The target is the RNA-binding protein Hfq from Paenibacillus.

Target sequence: MSNNVQDLFLNQCRREKVKVTIFLANGVPMMGKIIHYDAYSIVIEVEKGGYQAFIYKHAILSIVPVFAVGITARQKCNVELHSNDLLSHCLMKKIPVELYLINGKKMTGTISHYDKYSLVLNSPDRKQNFIFKHGVSTILPSEKVILTTAKPI

Starting minibinder sequence: SPPEEFERIRRQQIRTIREMEKNKDMDYYKLINMAAIASVAAEAAKGTPDEKEAFELAKRFFERAERVDPSRAEQVKKWFKNFERALEALN

Predicted starting complex, target first:
């Protein structure tokens, strides 16, 4: 099954030809425009007609476009915006979070979208951070979060 | 995944990086992108004869980026240090 938020973000970056910064797991940034992607990889172009780099998604922690792209999330019945998990609660209540990547980098902001493998964090400086969950170590809400159990044990 | 296609893609990438190094008309952003691409190539080449070449390509692109834009040199040194640590940590 495809990831709705991830596919919408990547496709919108490609369609708008927005310059992105890709933050690699090794801590080095890569900059360019997304020209292609599939289930496992992304292709960026450094400049029009220039060098193209093939990058496996597992090597990527996050992607930050120079301006936010519109993610029109389709509201499907199976999108659990009201679930009892931490991500849905922080999204629904607009609770700011601190997010730690596996490379030790700290980010702050609010979660606007998430799916099975990814999330979008909007930082206070208006940067849109698309983040692969495989790059996330810890998410700390800024406020006490009270989670209710949907069913008893 | 097929090992032969993986190795062919990796070697093609290293060849492209070598050719791009001959281009002396690169701005800071192109140089950082080439450093990033070379760093990924070095990690993919870990334990092969190509590792040392890909590492040295990455190092030289980082150094050129520092020279082209000295105001960003401290940030570039931090990125190179992060790359070195990541490469050493691979098994």

Nothing here was measured; all structures and outcomes come from a structure prediction model.

The first round makes the binder mutation F6M, and predicted binding is essentially unchanged. F6, in helix 1, rests against the target's Y56, whereas methionine finds no lasting partner. That contact seems dispensable here, and the starting sequence remains the working design.

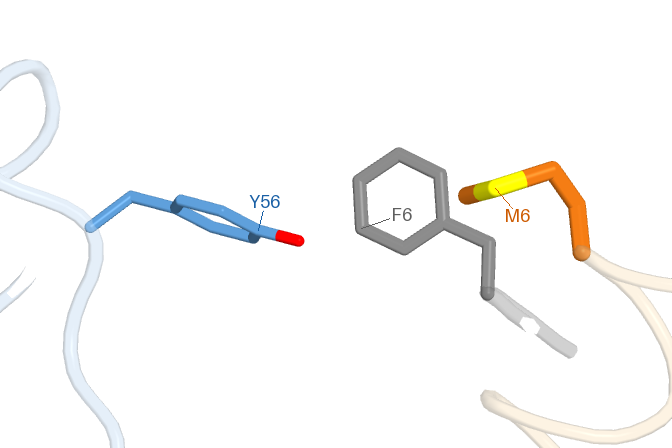
F6M beside target Y56, with the old side chain gray, the new one orange and the target's residues blue. Here and below, any dashes link polar atoms that lie close in one sampled model; some don't hold up in repeat predictions, and the text doesn't count them.

Next come T16L and M34F, which together are predicted to boost binding. Both positions, on helices 1 and 2 respectively, meet the target's Y51 before and after. Leucine and phenylalanine may give its ring a better nonpolar seat, though their shares cannot be separated. Both enter the working design.

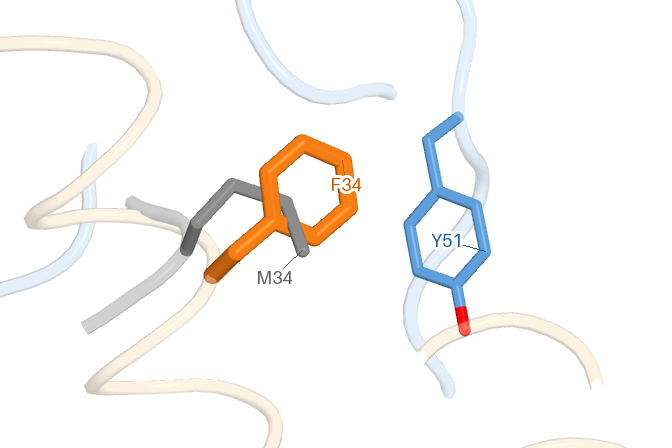
M34F next to target Y51.

Pairing F6M with A36M makes the design far less likely to bind, by the model. F6 lay against target Y56 and A36 against target M30, but the variant has no reliable placement. Since F6M was neutral earlier, the likelier cause is a long methionine crowding the spot where helix 2 approaches the target's strands.

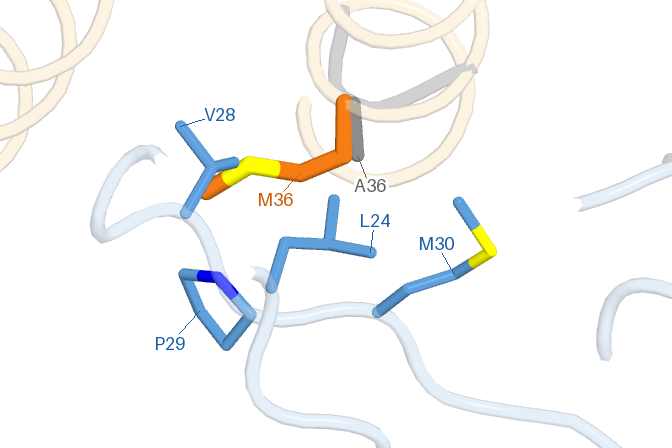
A36M, overlaid on the earlier design's pose, with target L24, V28, P29 and M30.

On its own, F62A is predicted to diminish binding. The phenylalanine reaches from helix 3 to the target's V28, and with alanine the model cannot settle on a binding mode. A methyl group is probably too short to replace that hydrophobic contact.

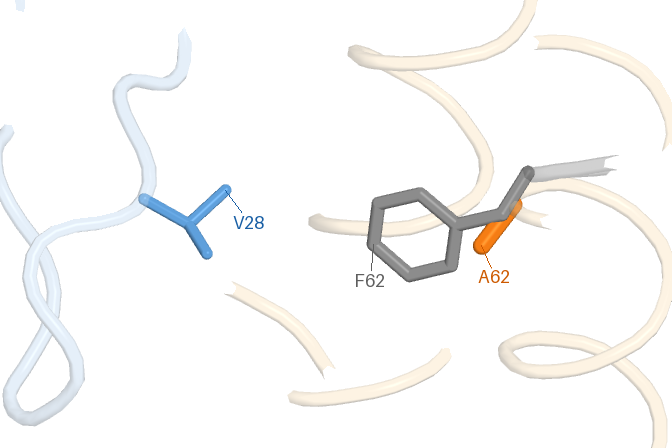
F62A beside target V28.

With A44W, the design is about as likely to bind as before, by the model. The helix 2 alanine had no regular partner, while tryptophan reaches the target's F54 and Y56. Extra aromatic contact brings no evident benefit, and alanine stays.

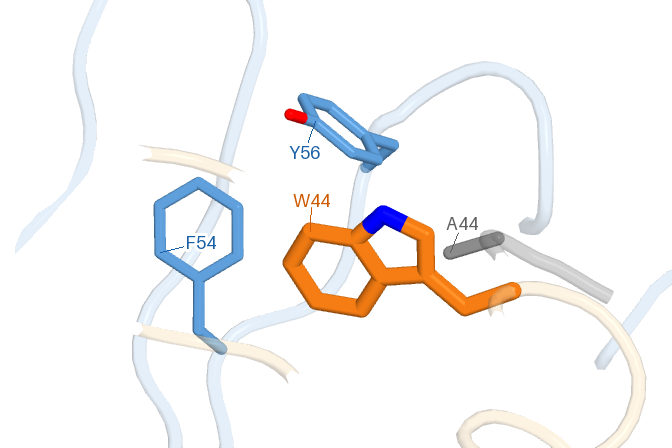
A44W with target F54 and Y56.

Round six tries F83L, which is predicted to diminish binding sharply. F83, in helix 4, makes a backbone-to-backbone hydrogen bond with target N26, and the variant cannot be placed with confidence. Leucine has the same backbone atoms, so the ring may be needed to hold this part of the binder in position.

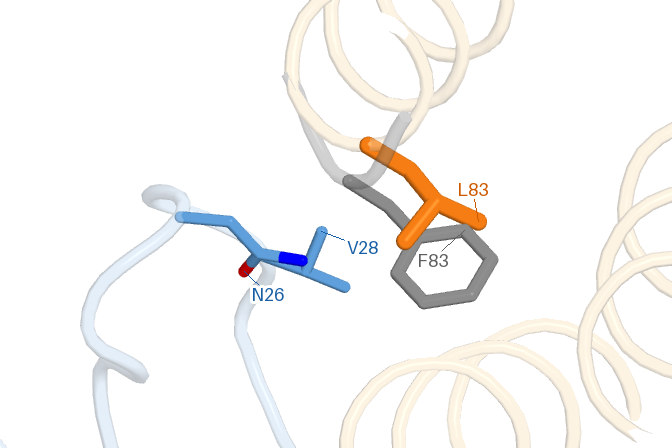
F83L near target N26 and V28.

R10A and I17L, both in helix 1, make the design more likely to bind, by the model. Neither position touches the target consistently before or after, so contacts do not explain the gain. Alanine and leucine both suit helices, making an effect on the binder's own fold plausible. The pair is carried forward.

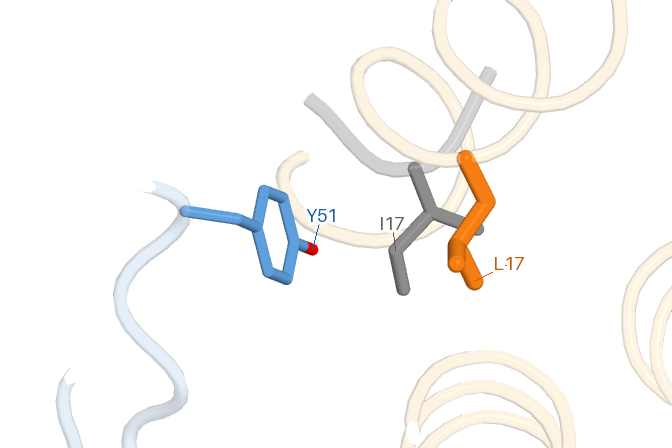
I17L shown with target Y51.

M20R follows, and leaves predicted binding about where it was. The methionine has no stable contact at this stage, whereas arginine forms a salt bridge with target E47 and leans on target Y51. The cost of desolvating the charges may cancel their attraction. The working design keeps M20.

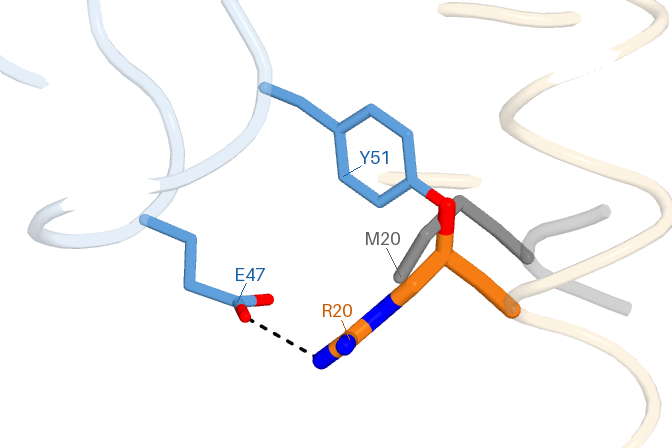
M20R with target E47 and Y51.

Combining N33V with A86Y is predicted to diminish binding greatly. The binder's N33 hydrogen-bonds to the backbone of target M31 and nestles against that residue and V46, while A86 sits against target N26. The variant has no dependable pose. Valine lacks the amide for that bond, and tyrosine may be too large for the alanine's place, so either could be responsible.

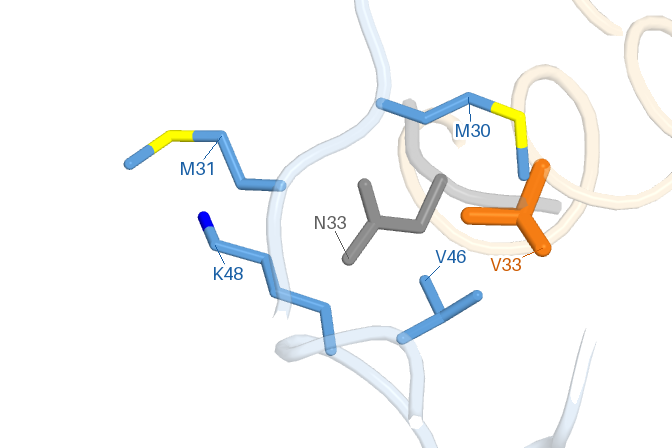
N33V among target M30, M31, V46 and K48.

Round ten tests F6Y, with no appreciable change in predicted binding. In the working design, F6 now touches both Y56 and H58 of the target, and tyrosine retains only Y56. A second kind of aromatic ring is apparently tolerated, but it is not adopted.

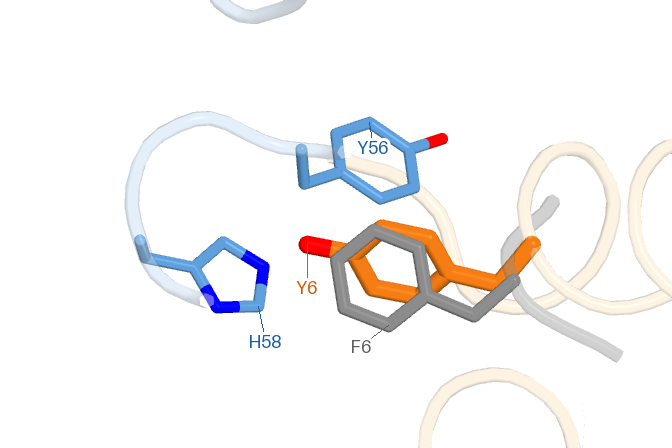
F6Y beside target Y56 and H58.

L57R and W79Y together leave the design neither more nor less likely to bind, by the model. Binder position 57, in helix 3, has no persistent target contact with either side chain. At 79, tyrosine lies against target P29 as tryptophan did, consistent with the general liking of aromatic rings for proline. Neither mutation is kept.

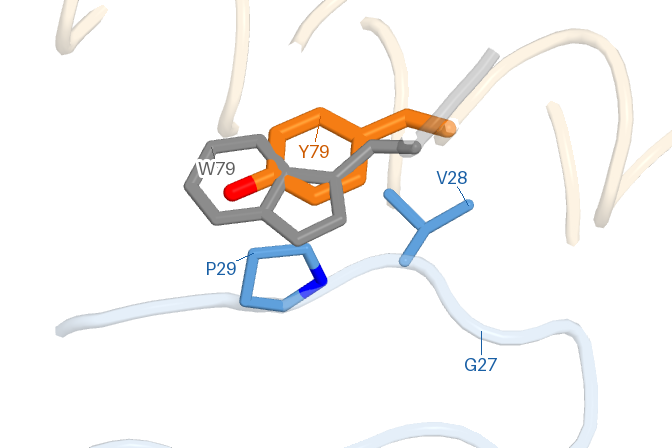
W79Y with target G27, V28 and P29.

The single mutation Y29V is predicted to boost binding. This helix 2 tyrosine touched target M31 in the starting complex but no longer does so steadily, and valine only grazes it. So light a contact hardly explains the gain; perhaps the smaller side chain lets the helix settle more comfortably. V29 joins the working design.

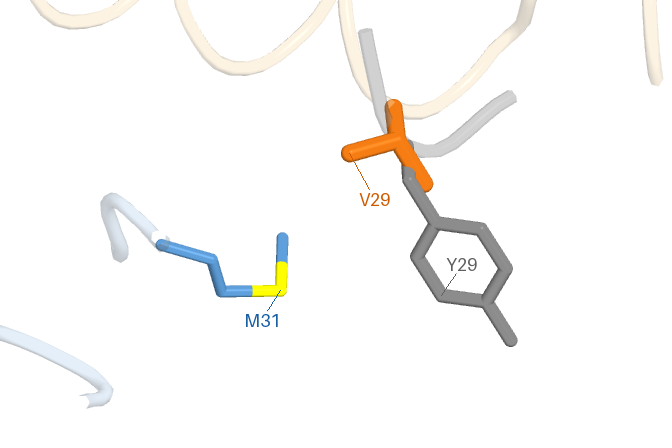
Y29V next to target M31.

Four mutations then arrive at once, N33V, F34I, E43P and F62L, and by the model the result is much less likely to bind. On the target, N33 was hydrogen-bonded to the backbone of M31 and V46, F34 rested on Y51, E43 was hydrogen-bonded to N26, and F62 covered V28. No trustworthy pose remains. Two hydrogen-bonding side chains are gone and proline may disrupt helix 2, but no single mutation can be blamed.

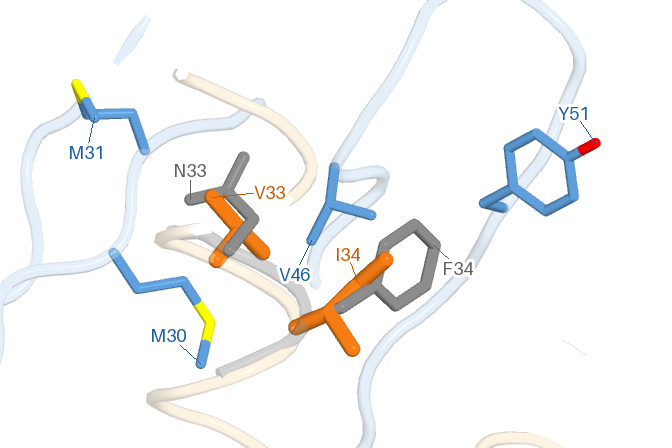
N33V and F34I, overlaid on the earlier design's pose, with target M30, M31, V46 and Y51.

A36F with F62V is predicted to diminish binding severely. The original residues touch target M30 and V28 respectively, and the variant's position on the target is uncertain. Although the effects are confounded, this agrees with earlier rounds in suggesting that position 36 has little room and 62 needs reach.

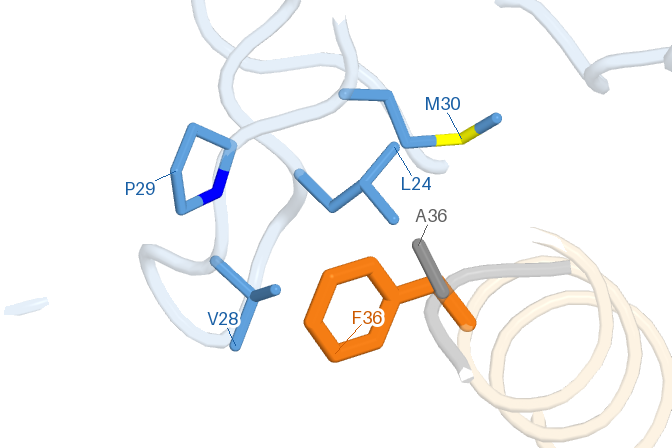
A36F with target L24, V28, P29 and M30.

Round fifteen applies F6M to the current working design, which becomes less likely to bind, by the model. Methionine keeps target Y56 but loses H58, while the binder's I37 gains contact with target M30. Losing H58 is not a sufficient explanation, since F6Y lost it without penalty. Given the neutral first round, the effect seems to depend on the surrounding sequence.

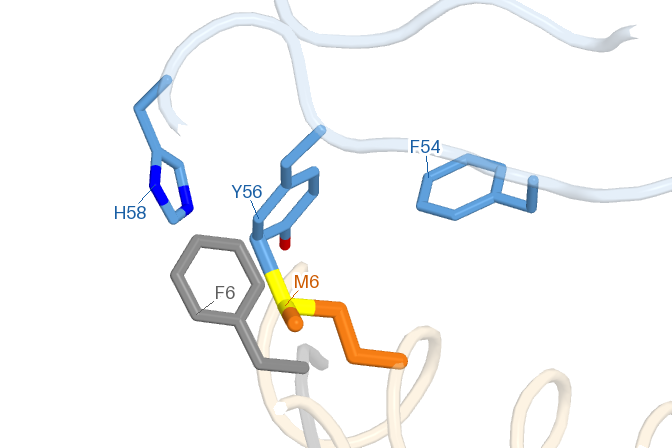
F6M near target F54, Y56 and H58.

V29Y and F34M restore two starting residues and are predicted to diminish binding. Tyrosine gives up the light touch on target M31, and methionine leaves target Y51 and merely brushes V46. The binder's Q13 also loses a hydrogen bond to the backbone of target F54, and N33 stops packing against target V46, suggesting a wider shift of the interface. V29 and F34 stay.

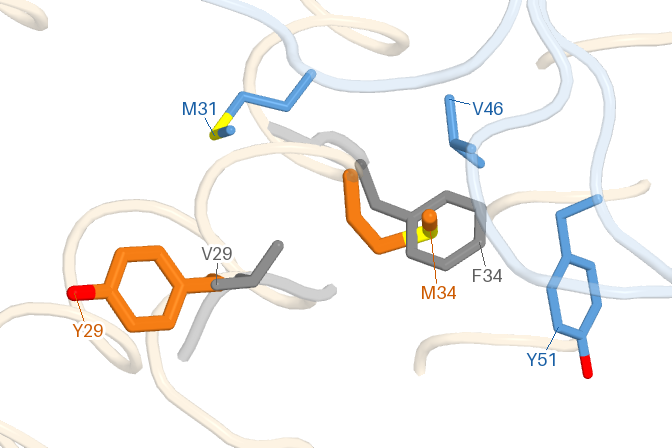
F34M and V29Y with target M31, V46 and Y51.

With K30D, N33Q, W79H and N82K, the model finds the design far less likely to bind. Beforehand, K30 lay against target E47, N33 held the backbone of target M31 and V46, W79 covered target P29, and N82 skimmed target N26 and G27. The variant has no convincing pose. Aspartate could repel E47 and glutamine could overreach the backbone bonds, but neither idea is tested alone.

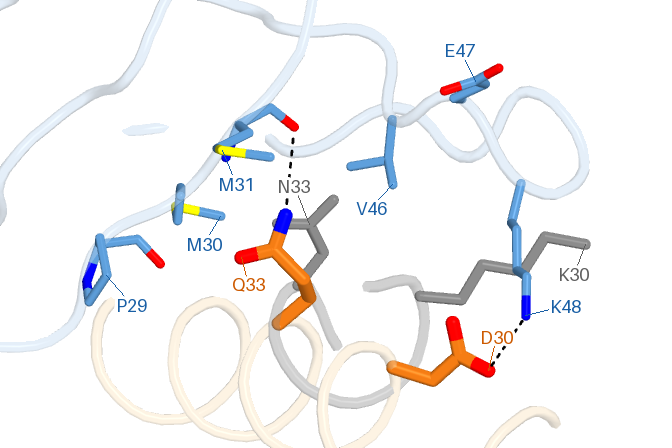
N33Q and K30D with target P29, M30, M31, V46, E47 and K48.

Round eighteen combines F6M, E7R, M20R and K30Q, a set predicted to boost binding. M6 keeps target Y56 without H58, and position 7 has no regular contact either way. R20 trades methionine's contact with target Y51 for a salt bridge to target E47, which K30 touched and Q30 does not. The binder's I37 also picks up target M30. F6M and M20R never helped singly, so the gain may come from the other two mutations or from a joint effect, such as handing E47 from lysine to arginine. All four are kept.

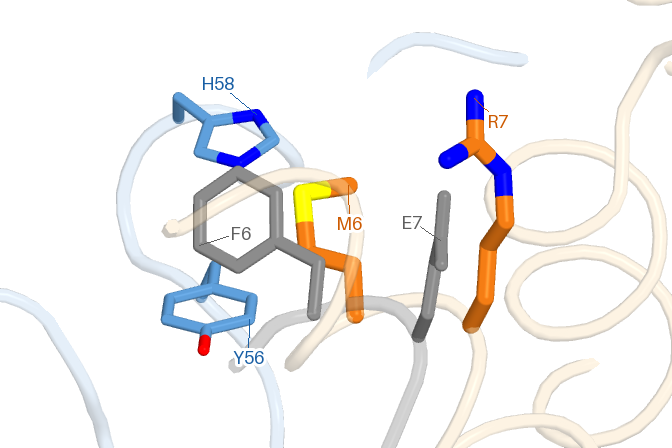
F6M and E7R with target Y56 and H58.

This working design is the best of the run and, by the model, far more likely to bind than the start, with a confidently predicted interface. It carries F6M, E7R, R10A, T16L, I17L, M20R, Y29V, K30Q and M34F.

Final sequence: SPPEEMRRIARQQIRLLREREKNKDMDYVQLINFAAIASVAAEAAKGTPDEKEAFELAKRFFERAERVDPSRAEQVKKWFKNFERALEALN

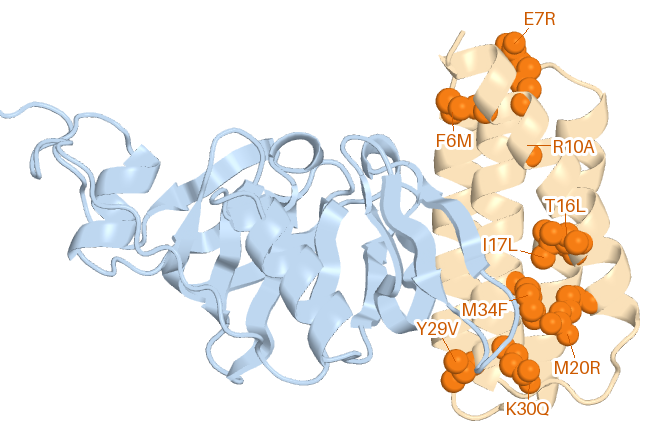
The whole final complex, with the target pale blue, the binder pale orange and side chains that differ from the start as orange spheres.

Against this target, the predictions favor a helix that lays compact nonpolar side chains on the strands: binder V29 and I32 on target M31, A36 and I37 on target M30, and V40 on target L24. Larger hydrophobic residues surround them, with L16 and F34 on target Y51, F62 on target V28, and tryptophan or tyrosine at 79 on target P29. Helix 1 adds I9 on target F54 and M6 on target Y56, although the preference at position 6 depends on context.

Among polar contacts, they favor the binder's N33 bonded to the backbone of target M31, and S39, E43 and the backbone of F83 bonded to target N26. R20 pairs with target E47, though it accompanies a gain only in combination. The predictions argue most directly against cutting F62 to alanine or F83 to leucine. From combined mutations, they also caution against bulk at 36 and replacing N33. An added contact alone, as with A44W, need not improve predicted binding.